Designing a minibinder for a DUF2809 domain-containing protein from Mycobacteriales

Target sequence: MVSGRSAAWWYCAALALVLGVRATSTLVMGADFAVPGTGWRSVWQLIMVALLVFGVACPHWTDRVALTVGAIYLLATVSEAFDGNTLVAAVPVDMRDRYLHPLFAIAAVVCVLLGRRRARVAV

Starting minibinder: DDDDGGVEGLFLAFFFSLVIKEMFSFFHEVVEVVREVLRESPGSSPREVVERLRRRLREVNRRYDYFF

Here is the predicted structure of the unmutated complex.
């Protein structure tokens, strides 16, 4: 069996990079901590980055981290179906996020399941 | 022999391509705004250049406020 980085690991790494860049850019260029405000979106993103970096650093936890983040974005998707403008009354939501949050959730599941299918089929 | 089902692979290729595309697009716009501000500001004070740059870059950042 060739040891390598799983799809779930790449999910964690890529999303950590994207969300980290987005949070840093907003904080540097001027975050608004009103309610709702862009600063709270940066807080959300940094919390996700912390989880994702843990999944990158700890291979034993990668699948669990990916599914946890995916579940969080699935819950966000459901919340946005009822209130498309904010999450938890604090994080402003763009119309495009309503399509991207389900993609984040689906990608987590697909990455974990693909890794598990390959482990079972190998040999 | 290849057991990824095709559909799963296509979805992941699309997902990761989207992530990479959006990251390059953001950085490309930042670079272009910096170039434009510097080109358009002959004779402007350093303070005026910084203020124009900050304003333009906030506008770029706002256009990418969907990727969280």
């Amino acid at each position: 069996m060739v040891s390598g980085r799983s799809a779930a690991w790449w999910y964690c790494a890529a999303l950590a990079l994207v969300l980290g860049v987005r949070a840093t850019s907003t904080l540097v260029m001027g975050a608004d901590f009103a309610v709702p405000g862009t600063g709270w979106r940066s807080v959300w993103q940094l919390i996700m980055v912390a989880l994702l970096v843990f999944g990158v650093a700890c291979p034993h936890w990668t699948d669990r981290v990916a599914l946890t983040v995916g579940a969080i974005y699935l819950l966000a998707t459901v919340s946005e179906a009822f209130d498309g403008n904010t999450l938890v009354a604090a994080v402003p939501v763009d119309m495009r996020d309503r399509y991207l949050h389900p993609l984040f959730a689906i990608a987590a599941v697909v990455c974990v399941l693909l890794g598990r299918r390959r482990a079972r089929v190998a040999v | 022999d290849d057991d990824d089902g095709g559909v799963e692979g296509l979805f992941l290729a699309f997902f990761f391509s989207l992530v990479i595309k959006e990251m390059f697009s953001f950085f490309h716009e930042v670079v272009e705004v910096v170039r434009e501000v510097l080109r358009e500001s002959p004779g402007s004070s350093p303070r005026e250049v910084v203020e124009r740059l900050r304003r333009r870059l906030r506008e770029v950042n706002r256009r990418y406020d969907y990727f969280f």

Every structure and every effect on binding described here comes from calculation, and none from experiment.

1. What happens when the starting binder receives Y64W, F67W and F68K? Result: The candidate is a poorer predicted binder and cannot be placed reliably on the target. Originally, Phe67 in the binder's tail lies against target Val18, Leu100 and Phe104, while Phe68 nestles among target residues including Trp44, Leu87, Val91 and Val93. A charged lysine may suit that greasy pocket badly, but the swaps cannot be judged separately. The start remains the working design.

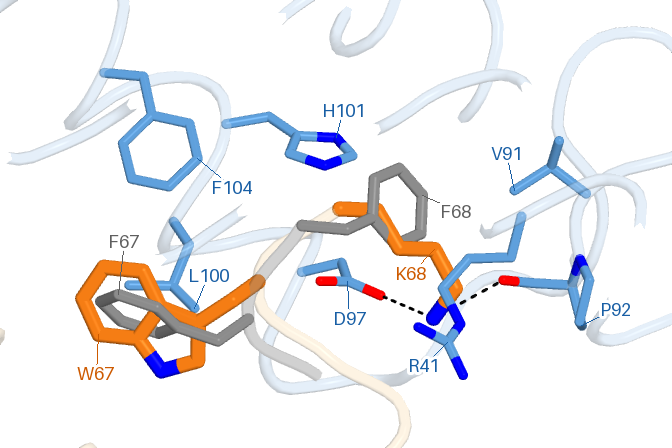
F68K and F67W near target Arg41, Val91, Leu100 and Phe104, with old side chains gray, new ones orange and target residues blue. Only one of the repeated predictions is pictured each time, with dashes for its possible hydrogen bonds; the text counts only contacts that most of the models share.

2. How does the binder fare with L18M, N61Y and F67I? Result: The predicted effect is strongly negative, and no dependable complex emerges. Binder Leu18 only grazes the target, but Asn61, on the second helix, hydrogen-bonds to target Arg22, Ser25 and Thr26. A bulky tyrosine may not reproduce those bonds, and isoleucine removes the ring at position 67. Either could contribute.

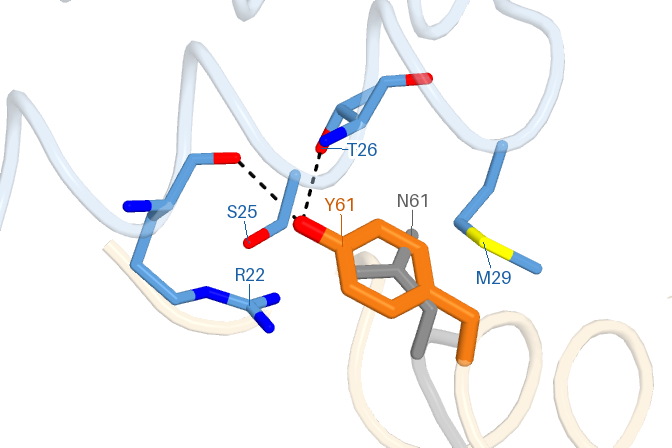
N61Y beside target Arg22, Ser25, Thr26 and Met29.

3. What does E22H, on the binder's first helix, do alone? Result: The candidate is predicted to bind much more tightly. Glu22 has no lasting partner, whereas histidine rests against target Arg22. Elsewhere, binder Leu12 reaches target Ala107, binder Phe15 reaches target Leu103, and binder Asp65 hydrogen-bonds to target Thr26. A ring can lie against arginine's flat end, which may help settle the whole interface. E22H joins the working design.

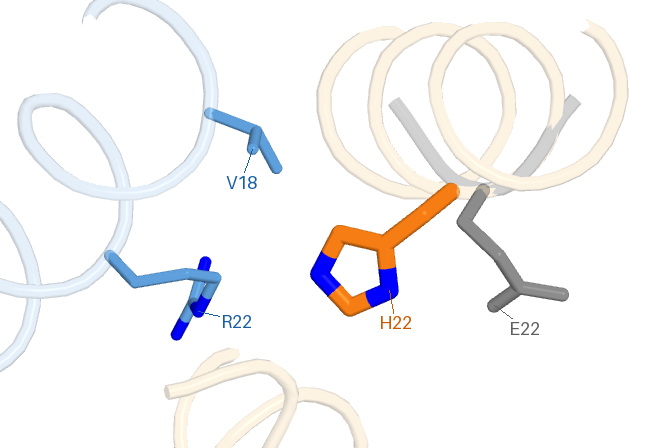
E22H with target Val18 and Arg22.

4. What follows from F15V, V19T and Y64W? Result: The calculation heavily disfavors them and finds no convincing way to seat the binder. In the working design, Phe15 spans target Tyr11, Leu15, Leu103, Phe104 and Ala107, and Val19 meets target Ala14 and Val18. Shrinking one and making the other polar plausibly weakens the first helix's hydrophobic face. Binder Tyr64 bonds to target Arg22 through its backbone, and the part played by its swap is unclear.

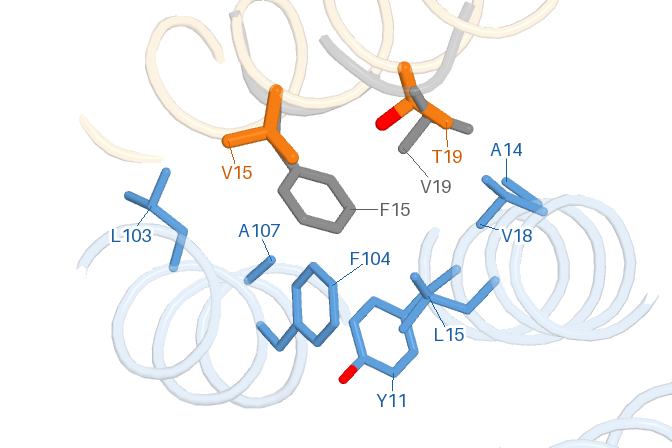
F15V and V19T, laid onto the earlier design's pose, near target Tyr11, Val18, Leu103 and Phe104.

5. How do E8D, R58K and F67L affect the design? Result: They are predicted to be very harmful, leaving the binding arrangement uncertain. Binder Glu8 forms a salt bridge with target Arg117, binder Arg58 hydrogen-bonds to the backbone of target Met29, and binder Phe67 covers a hydrophobic patch. Each swap keeps the broad chemical class but changes reach or shape, and the loss cannot be assigned to any one.

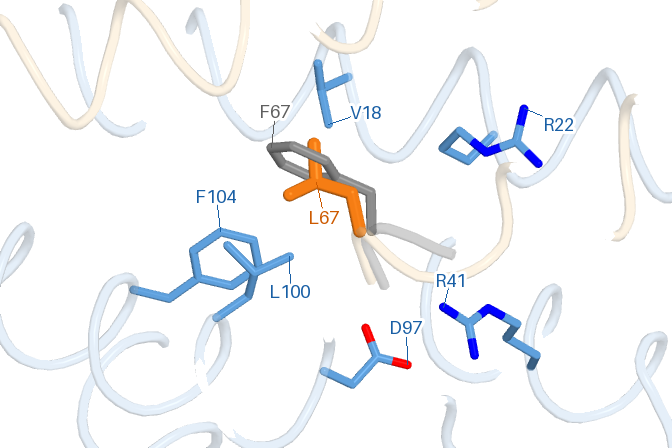
F67L among target Val18, Arg22, Leu100 and Phe104.

6. What is the effect of D3Y, E8F and Y66H? Result: This is a far poorer predicted binder. Tyr3 finds no regular partner, and Phe8 keeps contact with target Val110 but cannot form the salt bridge. In the tail, Tyr66 lies along target Asp94, Arg96 and Leu100, whereas His66 engages only Asp94. Binder Phe67 also loses target Val18, so a loosened tail is one possible cause.

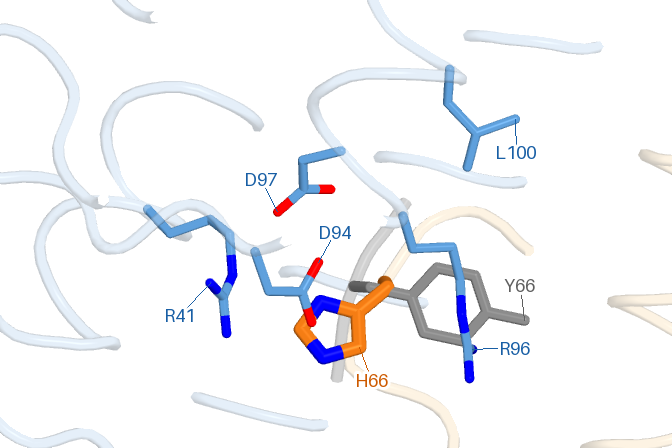
Y66H near target Asp94, Arg96 and Leu100.

7. What about F14W, F16P and F27Y, all on the first helix? Result: Binding is predicted to be much weaker. Binder Trp14 gains a firmer contact with target Leu103, but Pro16 gives up the hold of Phe16 on target Trp10, Tyr11, Ala14 and Cys111, and Tyr27 loses target Val21. Proline lacks the backbone hydrogen a helix needs, making it a likely suspect, though it is not tested alone.

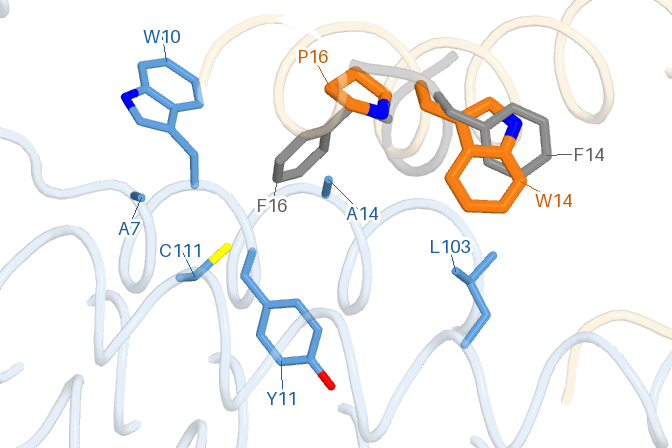
F16P and F14W with target Trp10, Tyr11, Ala14 and Leu103.

8. How does a candidate with F16L, N61S and Y66F compare? Result: The predicted effect is sharply negative, with no trustworthy model of the complex. All the swaps trim interface side chains. Leucine offers target Trp10 and Tyr11 less surface, serine may be too short for the hydrogen bonds of binder Asn61, and phenylalanine drops a hydroxyl from the ring beside target Asp94. Their separate costs are unknown.

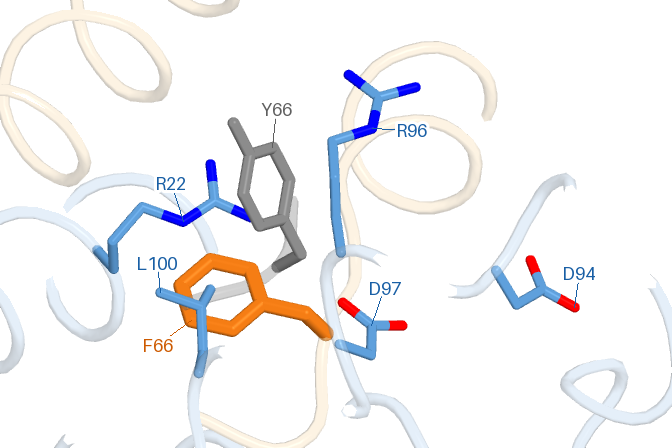
Y66F beside target Asp94, Arg96 and Leu100.

9. Where do F14I, F15L and R58N leave the binder? Result: The candidate is disfavored by the calculation. Binder Ile14 meets target Leu103, but binder Leu15 keeps only Tyr11 and Phe104 of the old ring's target partners, while adding Ala14. Binder Asn58 loses the hydrogen bond to target Met29, and binder Glu8 trades target Arg117 for Arg118. This suggests that the first helix shifts, although the loss on the second could also matter.

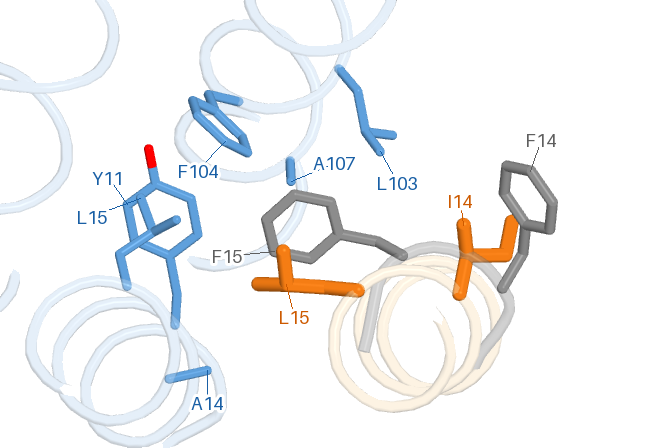
F15L and F14I near target Tyr11, Leu103, Phe104 and Ala107.

10. What does F67A do by itself? Result: It is predicted to be very harmful. Alanine touches target Arg41 but abandons target Val18, Leu100 and Phe104. Binder Phe68 moves over to Val18 and Phe104, leaving Arg41, and binder His22 loses target Arg22. The tail appears to rearrange to fill the vacancy, which suggests that a large hydrophobic side chain at position 67 holds it in register.

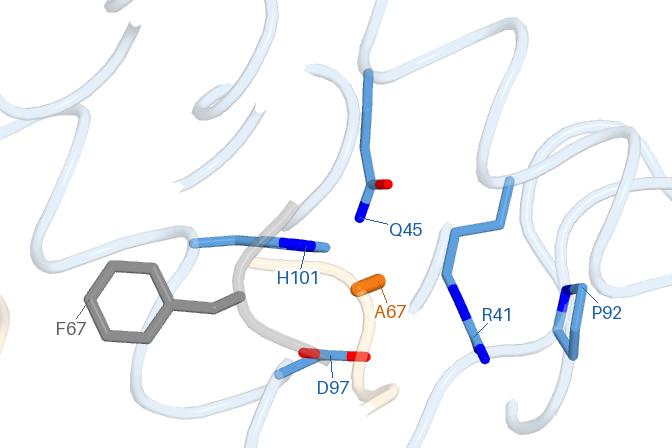
F67A, with the old binder laid onto the new pose, near target Arg41, Gln45, Asp97 and His101.

11. What comes of M23H, R54V and R63G? Result: The candidate is a much poorer predicted binder, and its position on the target is unresolved. Binder Met23 sits against target Leu17, Val18 and Val21, a nonpolar surface that may suit histidine poorly. Valine cannot make the side-chain hydrogen bond that binder Arg54 could offer the backbone of target Val28, and glycine may loosen the end of the second helix. Any of these could be responsible.

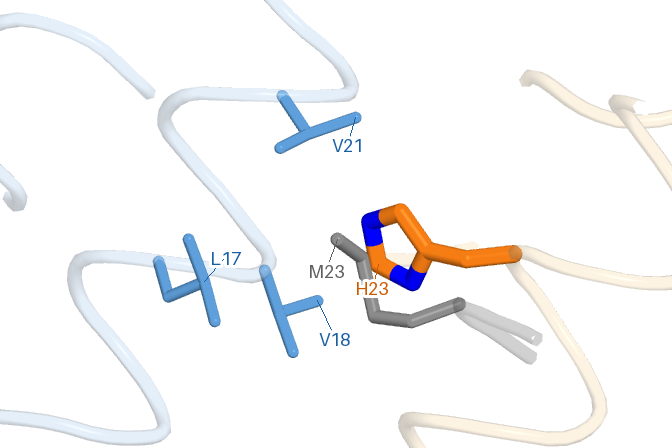
M23H with target Leu17, Val18 and Val21.

12. How does the calculation treat D2H, H28R and F68M? Result: The candidate is favored. Binder positions 2 and 28 make no persistent target contact before or after. Met68 keeps the pocket formed by target Arg41, Trp44, Leu87, Val91, Val93 and His101, along with backbone hydrogen bonds to target Trp44, Tyr73 and Asp97, though it no longer presses against Gln45 or Asp97. Flexible methionine may fit more comfortably, but the contacts do not explain the gain and no swap is isolated. All three enter the working design.

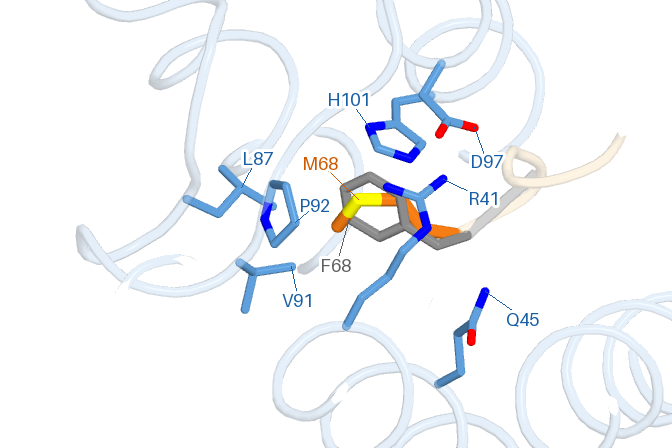
F68M among target Arg41, Leu87, Val91 and His101.

13. What do D3M, E8R and F16W bring? Result: The candidate is predicted to bind far more weakly. Binder Met3 stays clear of the target, and Trp16 keeps the same target partners as Phe16: Trp10, Tyr11 and Ala14. Binder Arg8, however, puts a positive charge near target Arg117 in place of the salt bridge. Repulsion is a plausible cause, though the bulkier ring may also displace the helix, since binder Leu12 loses target Ala107.

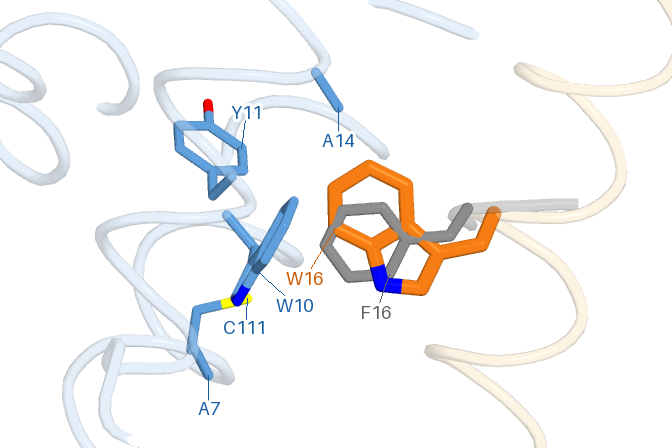
F16W beside target Trp10, Tyr11 and Ala14.

14. What changes with D3H, M23L and R55E? Result: Together they are predicted to be harmless, with no clear benefit. Binder Leu23 meets target Leu17, Val18 and Val21 just as methionine does, while His3 and Glu55 have no settled partners. This patch seems to accept another hydrophobic side chain of similar size. The working design stays as it is.

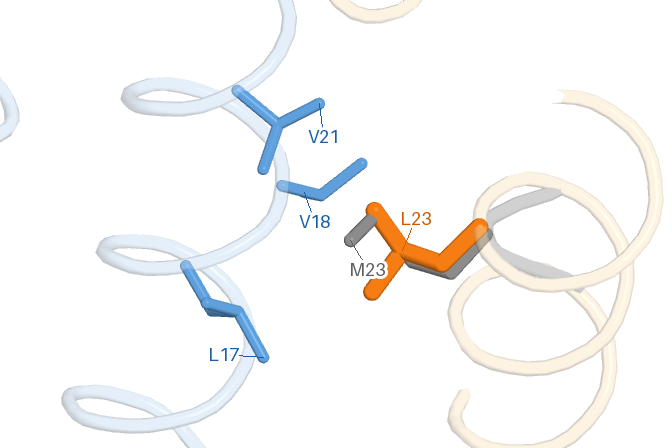
M23L with target Leu17, Val18 and Val21.

15. What is the outcome of F16V alone? Result: The predicted effect is negative. Valine loses the ring's contacts with target Trp10, Tyr11 and Ala14, and neighboring binder Phe15 loses target Leu15. Binder Phe26 regains contact with target Ser25, but that does not compensate. A short, branched side chain probably cannot reach the target's aromatic residues from here.

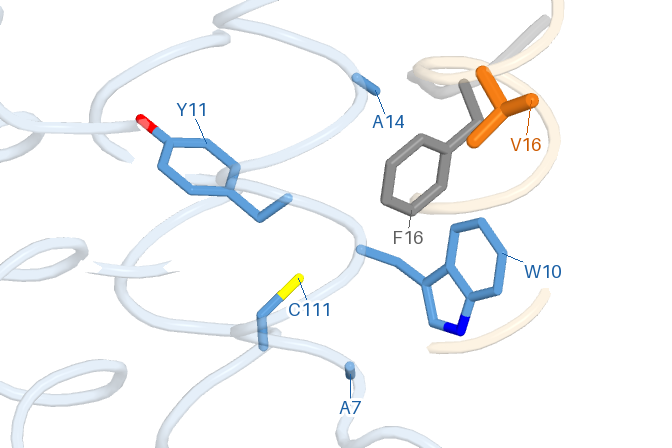
F16V near target Trp10, Tyr11 and Ala14.

16. And what of Y66H on its own? Result: The calculation strongly disfavors it. Histidine stays against target Asp94 and Arg96 and even hydrogen-bonds to Arg96, but it loses target Leu100, while binder Met68 loses target Val93. Leu100 slips from this position's reach in candidate 6 as well, suggesting that the coverage of the larger ring is worth more than an added polar bond.

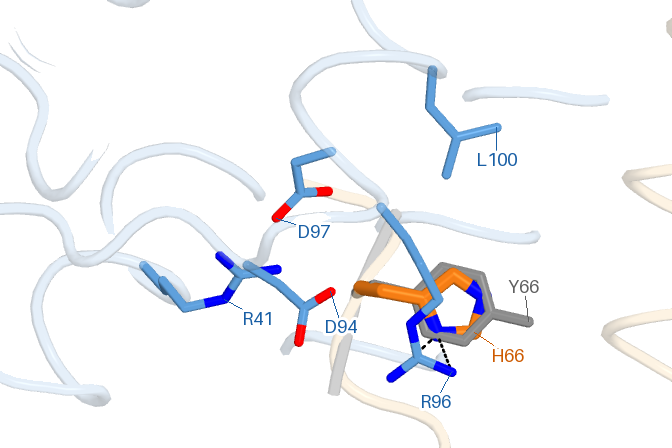
Y66H with target Asp94, Arg96 and Leu100.

17. How do F15W, F67I and M68N fare together? Result: The candidate is predicted to bind much more weakly. Binder Trp15 loses target Leu15, and binder Ile67 keeps target Leu100 and Phe104 but loses Val18 and Arg22. Binder Asn68 gains hydrogen bonds to target His101 and the backbone of Pro92 while leaving Leu87, Val91 and Val93. The new bonds apparently cannot repay the hydrophobic contact lost across these sites.

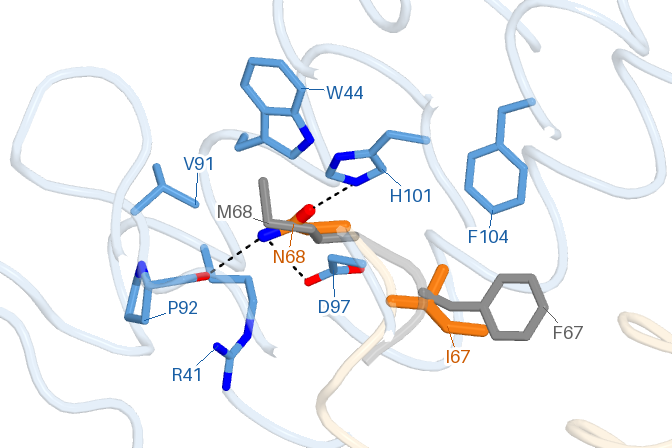
M68N and F67I near target Arg41, Trp44, Val91, His101 and Phe104.

18. What does E8A do as a single swap? Result: The predicted effect is about neutral, and the swap is not kept. Alanine gives up the salt bridge to target Arg117 and only brushes target Val110. That bridge therefore seems to add little, perhaps because it lies at the edge of the interface. Its loss alone is unlikely to explain candidates 5, 6 and 13.

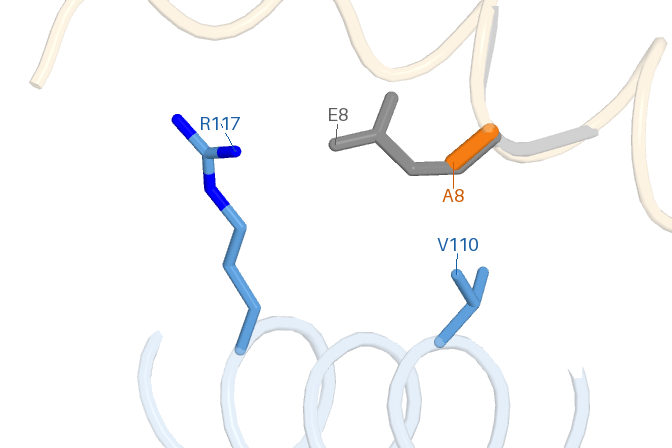
E8A beside target Val110 and Arg117.

The best design overall is candidate 12, which carries D2H, E22H, H28R and F68M. It is a far better predicted binder than the start, and its interface is modelled with confidence.

Final sequence: DHDDGGVEGLFLAFFFSLVIKHMFSFFREVVEVVREVLRESPGSSPREVVERLRRRLREVNRRYDYFM

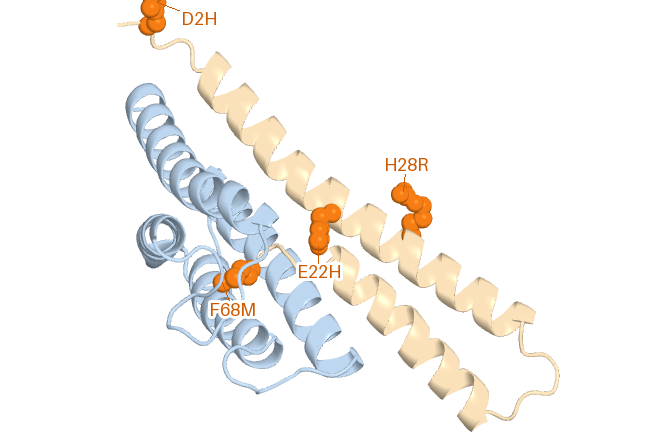
The final complex, with the target pale blue, the binder pale orange and side chains that differ from the start as orange spheres.

What does this target want from a binder? The predictions favor a hydrophobic face on the first helix, with binder Phe11, Leu12, Phe15, Phe16 and Val19 lying along the target's helices. Position 16 does better with phenylalanine than valine, and position 23 appears to take methionine or leucine. Histidine at 22, against target Arg22, gives the clearest single gain. On the second helix, the favored design keeps the hydrogen bonds of Arg54, Arg58 and Asn61, although these positions are only changed alongside others.

In the tail, the predictions favor Tyr66 reaching target Leu100, Phe67 covering target Val18, Leu100 and Phe104, and a hydrophobic residue at 68, methionine in the best design, beside target Leu87, Val91 and Val93. They argue most directly against alanine at 67 and histidine at 66. Less certainly, they discourage polar residues at 23 or 68, proline in the first helix, and a positive charge at 8, even though the salt bridge there seems dispensable.